Q: The target is an IclR family transcriptional regulator from Alphaproteobacteria: MTVPKARGPQPPRTTRGSKAAGKAAVKATPRDGKSSVQSLAKAFRLLEAIAANDADLTLSELAGAAALDPGTTHRMLNTLVDLGYVARAEGKRFTLTLKVLDLGFRAIGRRDIRTLARPLLRTLVGEVSEAANLGVLDGSDVLYVERIRAGMTRLGVDIRVGTLIPAANSVIGWAILAFLPPADITRILALPSRQRDFHTIGQPADLGKRLAAVRKQGYALGGSLVSNDMIALAAPVLDRDGFPVAAISVAAPSMRMTADELRDRALEPLRKTARLIASGLEASGGTVG

The starting design is an 82-residue minibinder: MESLEELNEELREKIDELADLFEEYNEEREAYKSSGKKDPKTQKRFMRVVLKVLRKIFEIFLQMDEIEDKIEEEEEEEEESS

Computed backbone of the complex, before any changes:
Amino acid sequence: MTVPKARGPQPPRTTRGSKAAGKAAVKATPRDGKSSVQSLAKAFRLLEAIAANDADLTLSELAGAAALDPGTTHRMLNTLVDLGYVARAEGKRFTLTLKVLDLGFRAIGRRDIRTLARPLLRTLVGEVSEAANLGVLDGSDVLYVERIRAGMTRLGVDIRVGTLIPAANSVIGWAILAFLPPADITRILALPSRQRDFHTIGQPADLGKRLAAVRKQGYALGGSLVSNDMIALAAPVLDRDGFPVAAISVAAPSMRMTADELRDRALEPLRKTARLIASGLEASGGTVG
Amino acid sequence: MESLEELNEELREKIDELADLFEEYNEEREAYKSSGKKDPKTQKRFMRVVLKVLRKIFEIFLQMDEIEDKIEEEEEEEEESS
Repeated sequence: MTVPKARGPQPPRTTRGSKAAGKAAVKATPRDGKSSVQSLAKAFRLLEAIAANDADLTLSELAGAAALDPGTTHRMLNTLVDLGYVARAEGKRFTLTLKVLDLGFRAIGRRDIRTLARPLLRTLVGEVSEAANLGVLDGSDVLYVERIRAGMTRLGVDIRVGTLIPAANSVIGWAILAFLPPADITRILALPSRQRDFHTIGQPADLGKRLAAVRKQGYALGGSLVSNDMIALAAPVLDRDGFPVAAISVAAPSMRMTADELRDRALEPLRKTARLIASGLEASGGTVG
Repeated sequence: MESLEELNEELREKIDELADLFEEYNEEREAYKSSGKKDPKTQKRFMRVVLKVLRKIFEIFLQMDEIEDKIEEEEEEEEESS
């Protein structure tokens, strides 16, 4: 029984087709530079100025340290005091409260791998111009949990978030399996796949050789079981102990380039991206109350 | 005003900075925990790196929003020209 492709057409947002009236008349809405929220940037400069000095500072000293005028500094300090992030101290000085740490523990320590990986995968796609994926092991399958498209490509893509593919029959799966303890590899490969379309294919006869090569070289490269005309390059996301908590991949049509060309273009950015995801997960997993 | 390529380069820079900040965050968190959470200097150093990480995360979020808007604009233009 085939897994249905849950692809209804994603109709364009036709309300945007009225852009002639809205966009032509609203030149003042284009973003100027990087951000339109200057007060947030100024607030962080002020908070960081308070944190940068061992001694508590006065309003005047903080205005200087944050490169803000005294009126803006005064209003922002009052707001931060009202919000509970800053407290008034002796001598008309200001100090940070423990609410700063509470915000940090909640915002940094609660990031899931998908939310953390999205901007990192976006950068990878921007650099290599090929779609990128994030997968985690789920039984004997890899579950795709994030995907970033390359440009305007809309054709021939059957992979989406939620796709399952047998780990033994996929390049991204080899990037996970190769770094598991041998007993775990044996146990996982004995589990039946939940992807029915691939049950009749079986495991590659040379899987052990493939996994040994992947473990030795640090990445997986090859053809994709999901699409016969695609090649993929994958790298594990390794925790501090070398355990593969996930893998990322890039994939390209085999008609556009060879496996060696994909590796030459994408391996360094791919490995860097995997290390950054791992670093961010370490920060999230180390939070204490 | 900025191309998608330029926006992606800016995002890459912020991500590189965040990577360095995560290393500092992990170090200062361990120092804070080892102090029993009672040393004001260690607490303030940890607060400082927490603020830097949060600011960088917000900057990355805003940049991602800008990039997504740019991609959406380009897709809308393509659809209207077909």

How does it sit?

A: Binder helix 1 lies along target P119, L120 and A283, while helix 2 covers a hydrophobic patch around target F44, L101 and I108. All structures and outcomes here are computed predictions, not measurements.

Q: The first round substitutes Q43→Y + I60→F in the binder. What happens?

A: Q43 touches target L98, and I60 meets target P119. The variant ranks far lower and cannot be reliably placed. Either aromatic ring may be too bulky.

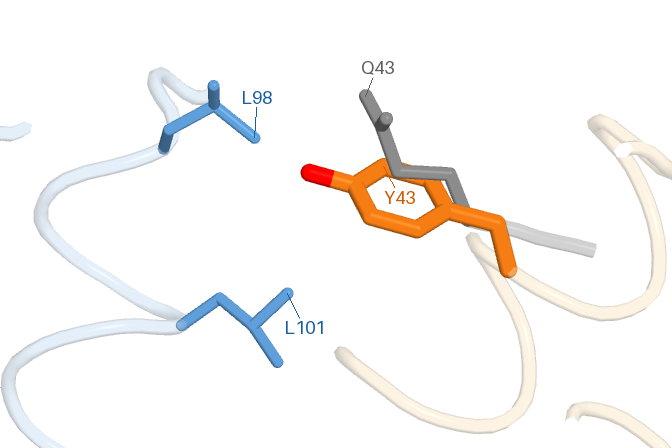
Q43→Y near target L98 and L101, with the old side chain gray, the new orange and target residues blue. Dashes in these pictures mark polar contacts in a single prediction; the text follows the consensus of the predictions, so the two can differ.

Q: What about K41→Y + V53→Q?

A: K41 has no lasting contact, while V53 rests against target I108. This ranks much worse, with no dependable binding mode. Polar glutamine may suit that hydrophobic neighbor poorly, though its effect is not isolated.

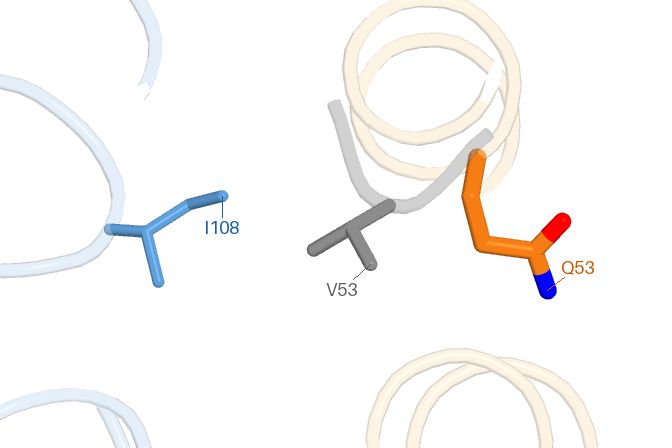
V53→Q beside target I108, overlaid on the earlier pose.

Q: And E10→I + R29→M?

A: E10 has no steady partner; R29 hydrogen-bonds to the backbone of target A283 and G286. The ranking hardly moves. I10 stays unengaged and M29 only grazes target E282 and A283, suggesting those bonds are dispensable.

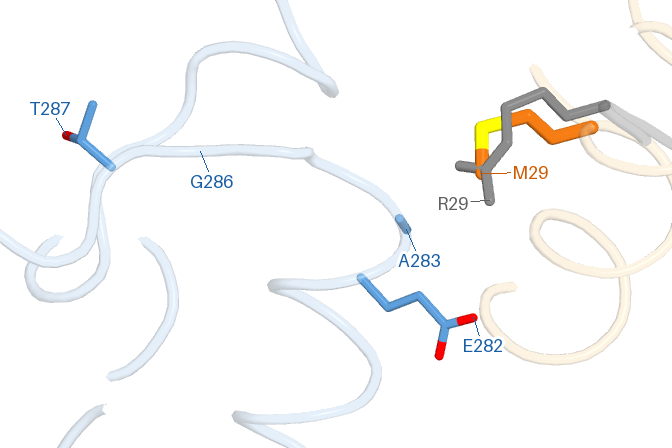
R29→M near target E282, A283 and G286.

Q: What does Q43→I + I57→M do?

A: Q43 contacts target L98, and I57 skims target I108 and R111. The pair ranks better and becomes the best design so far. M57 settles against target R111, I43 brushes target L98 and L101, and binder E68 loses its salt bridge to target R118. Methionine's reach may help, but either substitution could be responsible.

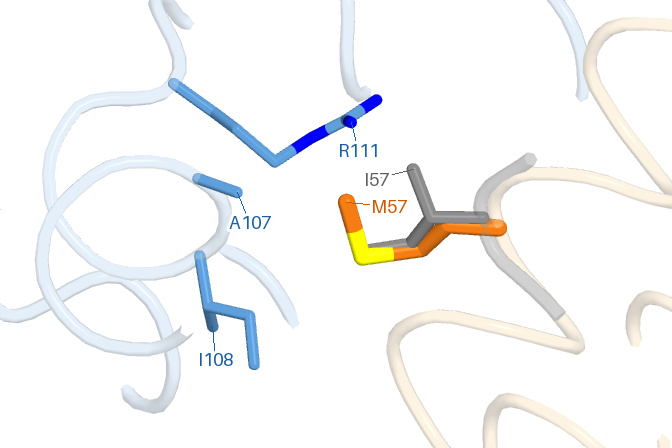
I57→M near target I108 and R111.

Q: Building on that, F46→N + F58→Y?

A: F46 lies against target L101 and F105, and F58 against target L40. A far weaker binder is expected, with no clear placement. Losing hydrophobic cover at 46 is one possible cause.

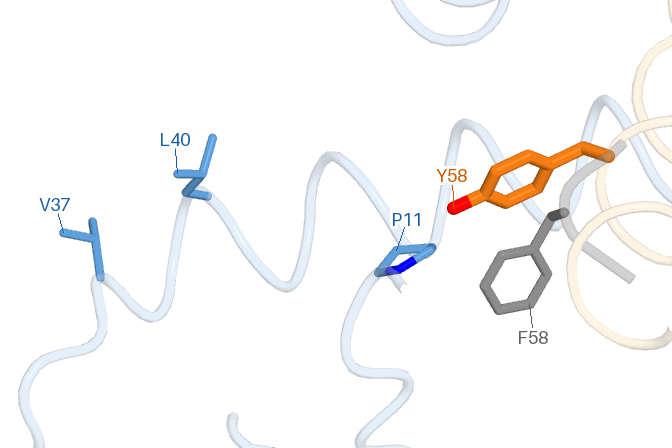
F58→Y near target V37 and L40.

Q: How about I15→Y + Y32→L + R48→W?

A: I15 touches target P119 and L120, Y32 target L101, and R48 target A51 and A52. The variant ranks far worse, and its position is uncertain. The larger rings at 15 or 48 may crowd the interface.

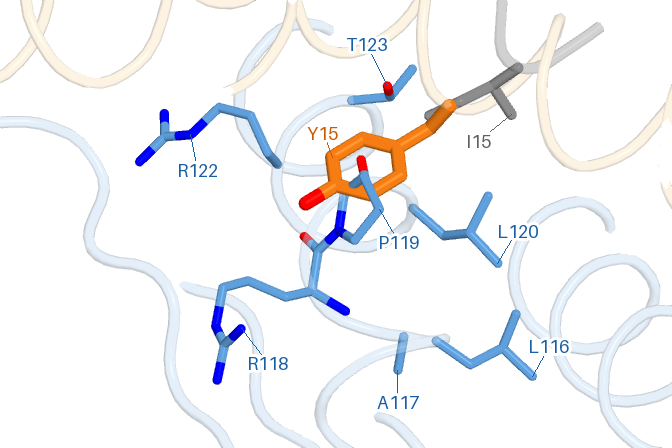
I15→Y near target P119, L120 and T123, overlaid on the earlier pose.

Q: And L11→V + L51→Y?

A: L11 meets target R122, while L51 nestles among target L47, E48 and V100. This ranks much lower, without a trustworthy pose. Tyrosine may not fit the leucine's space, although shortening residue 11 could also matter.

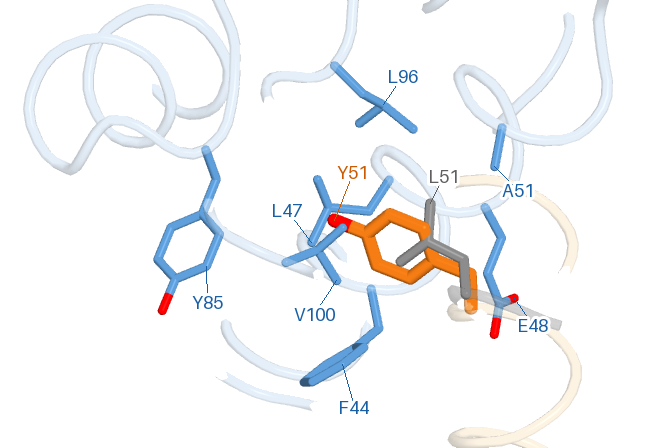
L51→Y among target L47, E48 and V100.

Q: What comes of Y25→I + L54→V + F58→Y?

A: Y25 touches target I108 and A283; L54 target F44, L103 and I108; and F58 target L40. The design ranks worse. Its pose shifts: I25 keeps only target A283, V54 meets target F44 and A107, and Y58 grazes target L40. The smaller side chains both lose target I108, which may explain the drop.

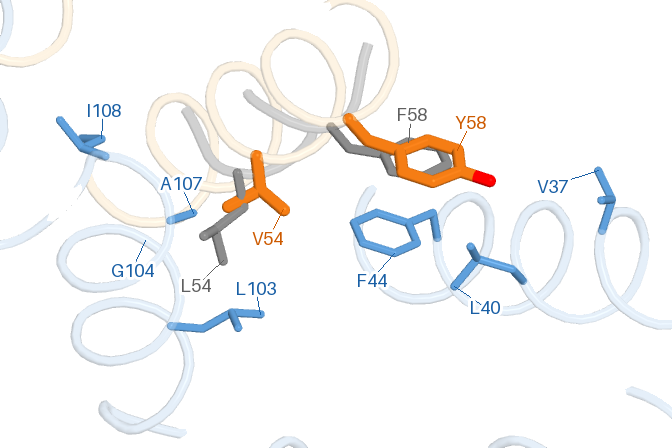
L54→V + F58→Y near target L40, F44 and I108.

Q: Next, V50→M + V53→Y + I71→E?

A: V50 lightly contacts target V100, L101, G104 and I108; V53 sits against target I108; and I71 skims target R122. The result ranks far lower, with no convincing placement. Perhaps 50 or 53 lacks room for a larger side chain.

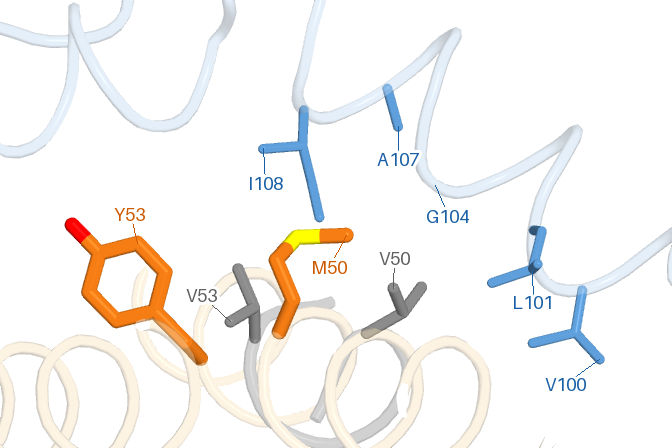
V50→M + V53→Y near target G104 and I108, overlaid on the earlier pose.

Q: What about L51→V + L54→M?

A: These leucines cover the patch that includes target F44, V100 and I108. The variant is expected to be a much weaker binder. V51 loses target V100, while M54 trades target I108 for G104 and A107. Shape seems to matter here as well as hydrophobicity.

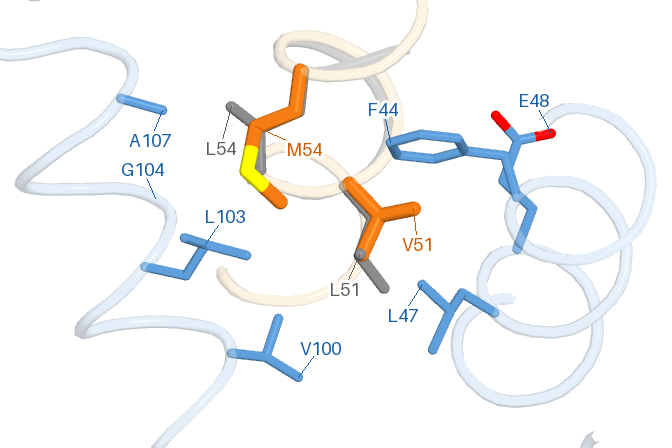
L51→V + L54→M near target F44, V100 and A107.

Q: And I15→T + M57→D + E80→G?

A: I15 touches target P119 and L120, M57 leans on target R111, and E80 has no steady partner. This ranks higher and is carried forward. T15 keeps those contacts and adds a hydrogen bond to target T123, D57 forms a salt bridge with target R111, and G80 stays unengaged. Both new polar pairings plausibly help, as may added contacts along helix 1.

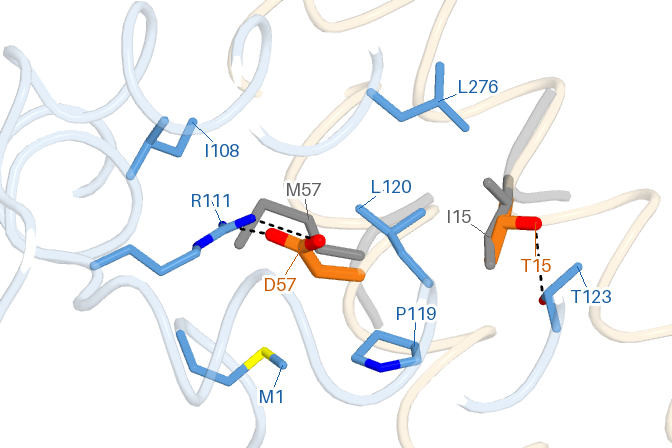
I15→T + M57→D near target T123 and R111.

Q: From there, N8→Y + F58→W + E76→A?

A: N8 touches target G126, F58 target L40, and E76 nothing consistently. The ranking is about the same. Y8 adds a hydrogen bond to target R122, while W58 and A76 hold no steady contact, so gains and losses may cancel.

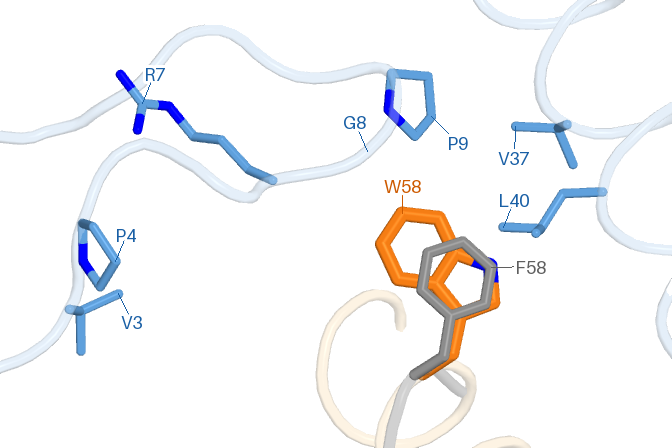
F58→W near target V37 and L40.

Q: How does L51→H + D65→N + E68→K fare?

A: L51 contacts target L47, E48 and V100, D65 brushes target R16, and E68 is unengaged. It ranks far worse. The pose shifts, H51 retains only target E48, and N65 and K68 have no lasting partners. Histidine is probably a poor match for leucine's hydrophobic site, though the charge changes could contribute.

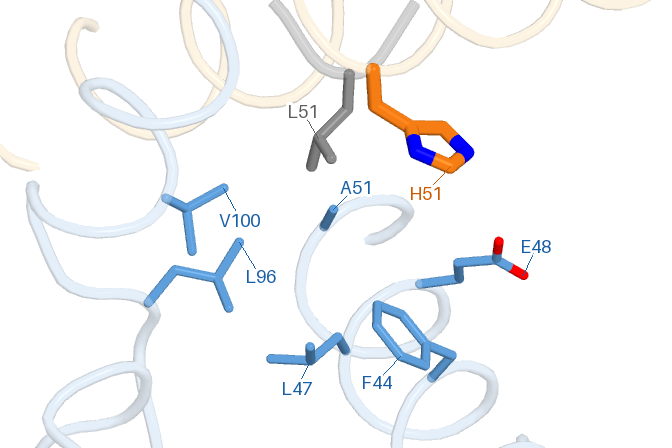
L51→H among target L47, E48 and V100.

Q: And Y32→I + E68→S + E78→D?

A: Y32 meets target L101, E78 meets target M152, and E68 has no partner. The design ranks roughly level. I32 and S68 make no steady contact and D78 scarcely reaches target M152, suggesting these peripheral contacts matter little.

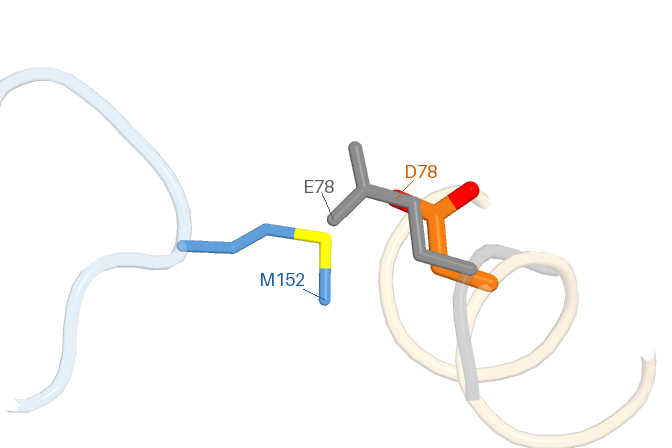
E78→D beside target M152.

Q: What about R48→Q + K52→Q?

A: R48 lies over target A51 and A52, and K52 skims target E48. The ranking is essentially unchanged. The glutamines keep those contacts, so neither positive charge seems necessary.

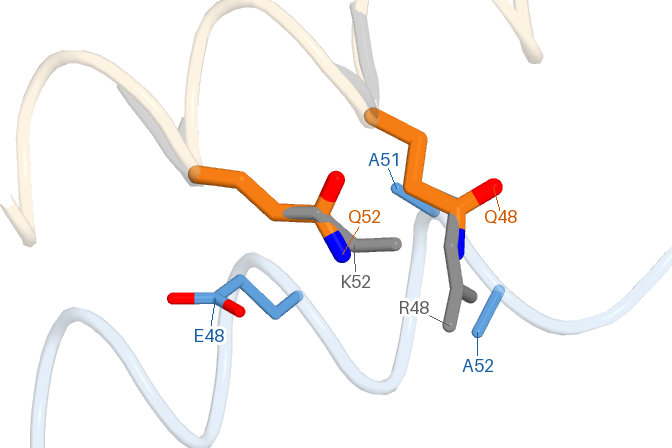
R48→Q + K52→Q near target E48, A51 and A52.

Q: And R12→K + R29→Y?

A: R12 touches target T123 and E127, near the like charge of target K272; R29 hydrogen-bonds to the backbone of target E282 and A283. A stronger binder is expected, and both substitutions stay. K12 keeps the same neighbors, while Y29 now rests against target F105. That aromatic pairing is a plausible reason, though the lysine may contribute.

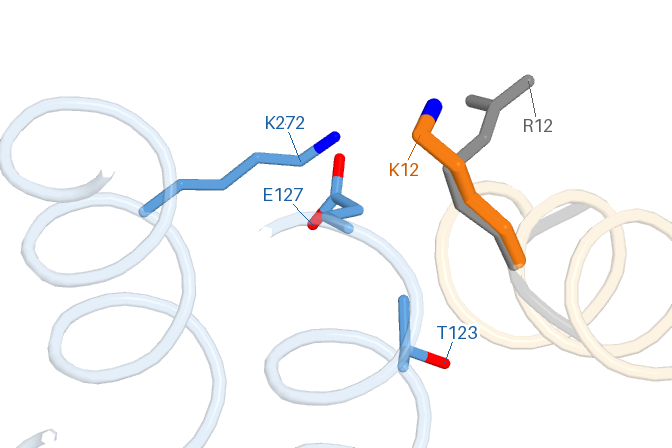
R12→K near target T123, E127 and K272.

Q: Which design is best overall?

A: The one carrying R12→K + I15→T + R29→Y + Q43→I + I57→D + E80→G. It ranks far better than the start, with a confidently predicted interface.

Its sequence is: MESLEELNEELKEKTDELADLFEEYNEEYEAYKSSGKKDPKTIKRFMRVVLKVLRKDFEIFLQMDEIEDKIEEEEEEEEGSS

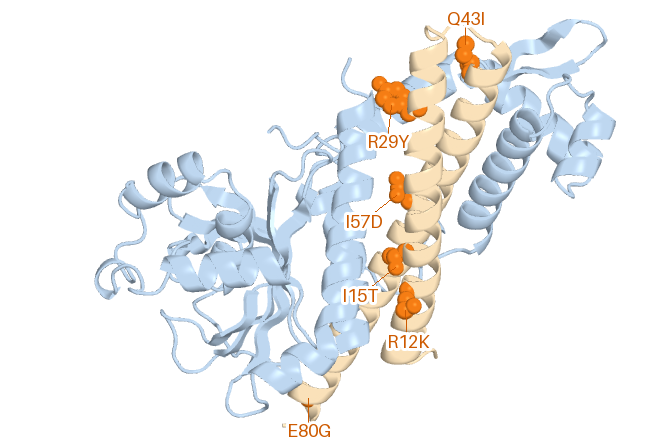
The whole complex, target pale blue and binder pale orange, with side chains changed from the start as orange spheres.

Q: What does this target want from a binder?

A: The predictions favor a closely fitted hydrophobic face on helix 2: binder F46, M47, L51, V53 and L54 against target F44, L47, V100, L101 and I108. Leucine looks best at 51 and 54, and a small nonpolar residue at 53. Binder F22 and Y25 extend that face toward target A283, while I60 and M64 cover target P119.

Around it, they favor a small hydrogen-bonding residue at 15 for target T123, an acid at 57 for target R111, and an aromatic at 29 for target F105. Binder D16, K44 and R55 form salt bridges but are never varied.

They disfavor large rings at 15, 51, 53 or 60, polar replacements at 46, 51 or 53, and shortening the central leucines. Because the substitutions come in groups, each preference remains an inference.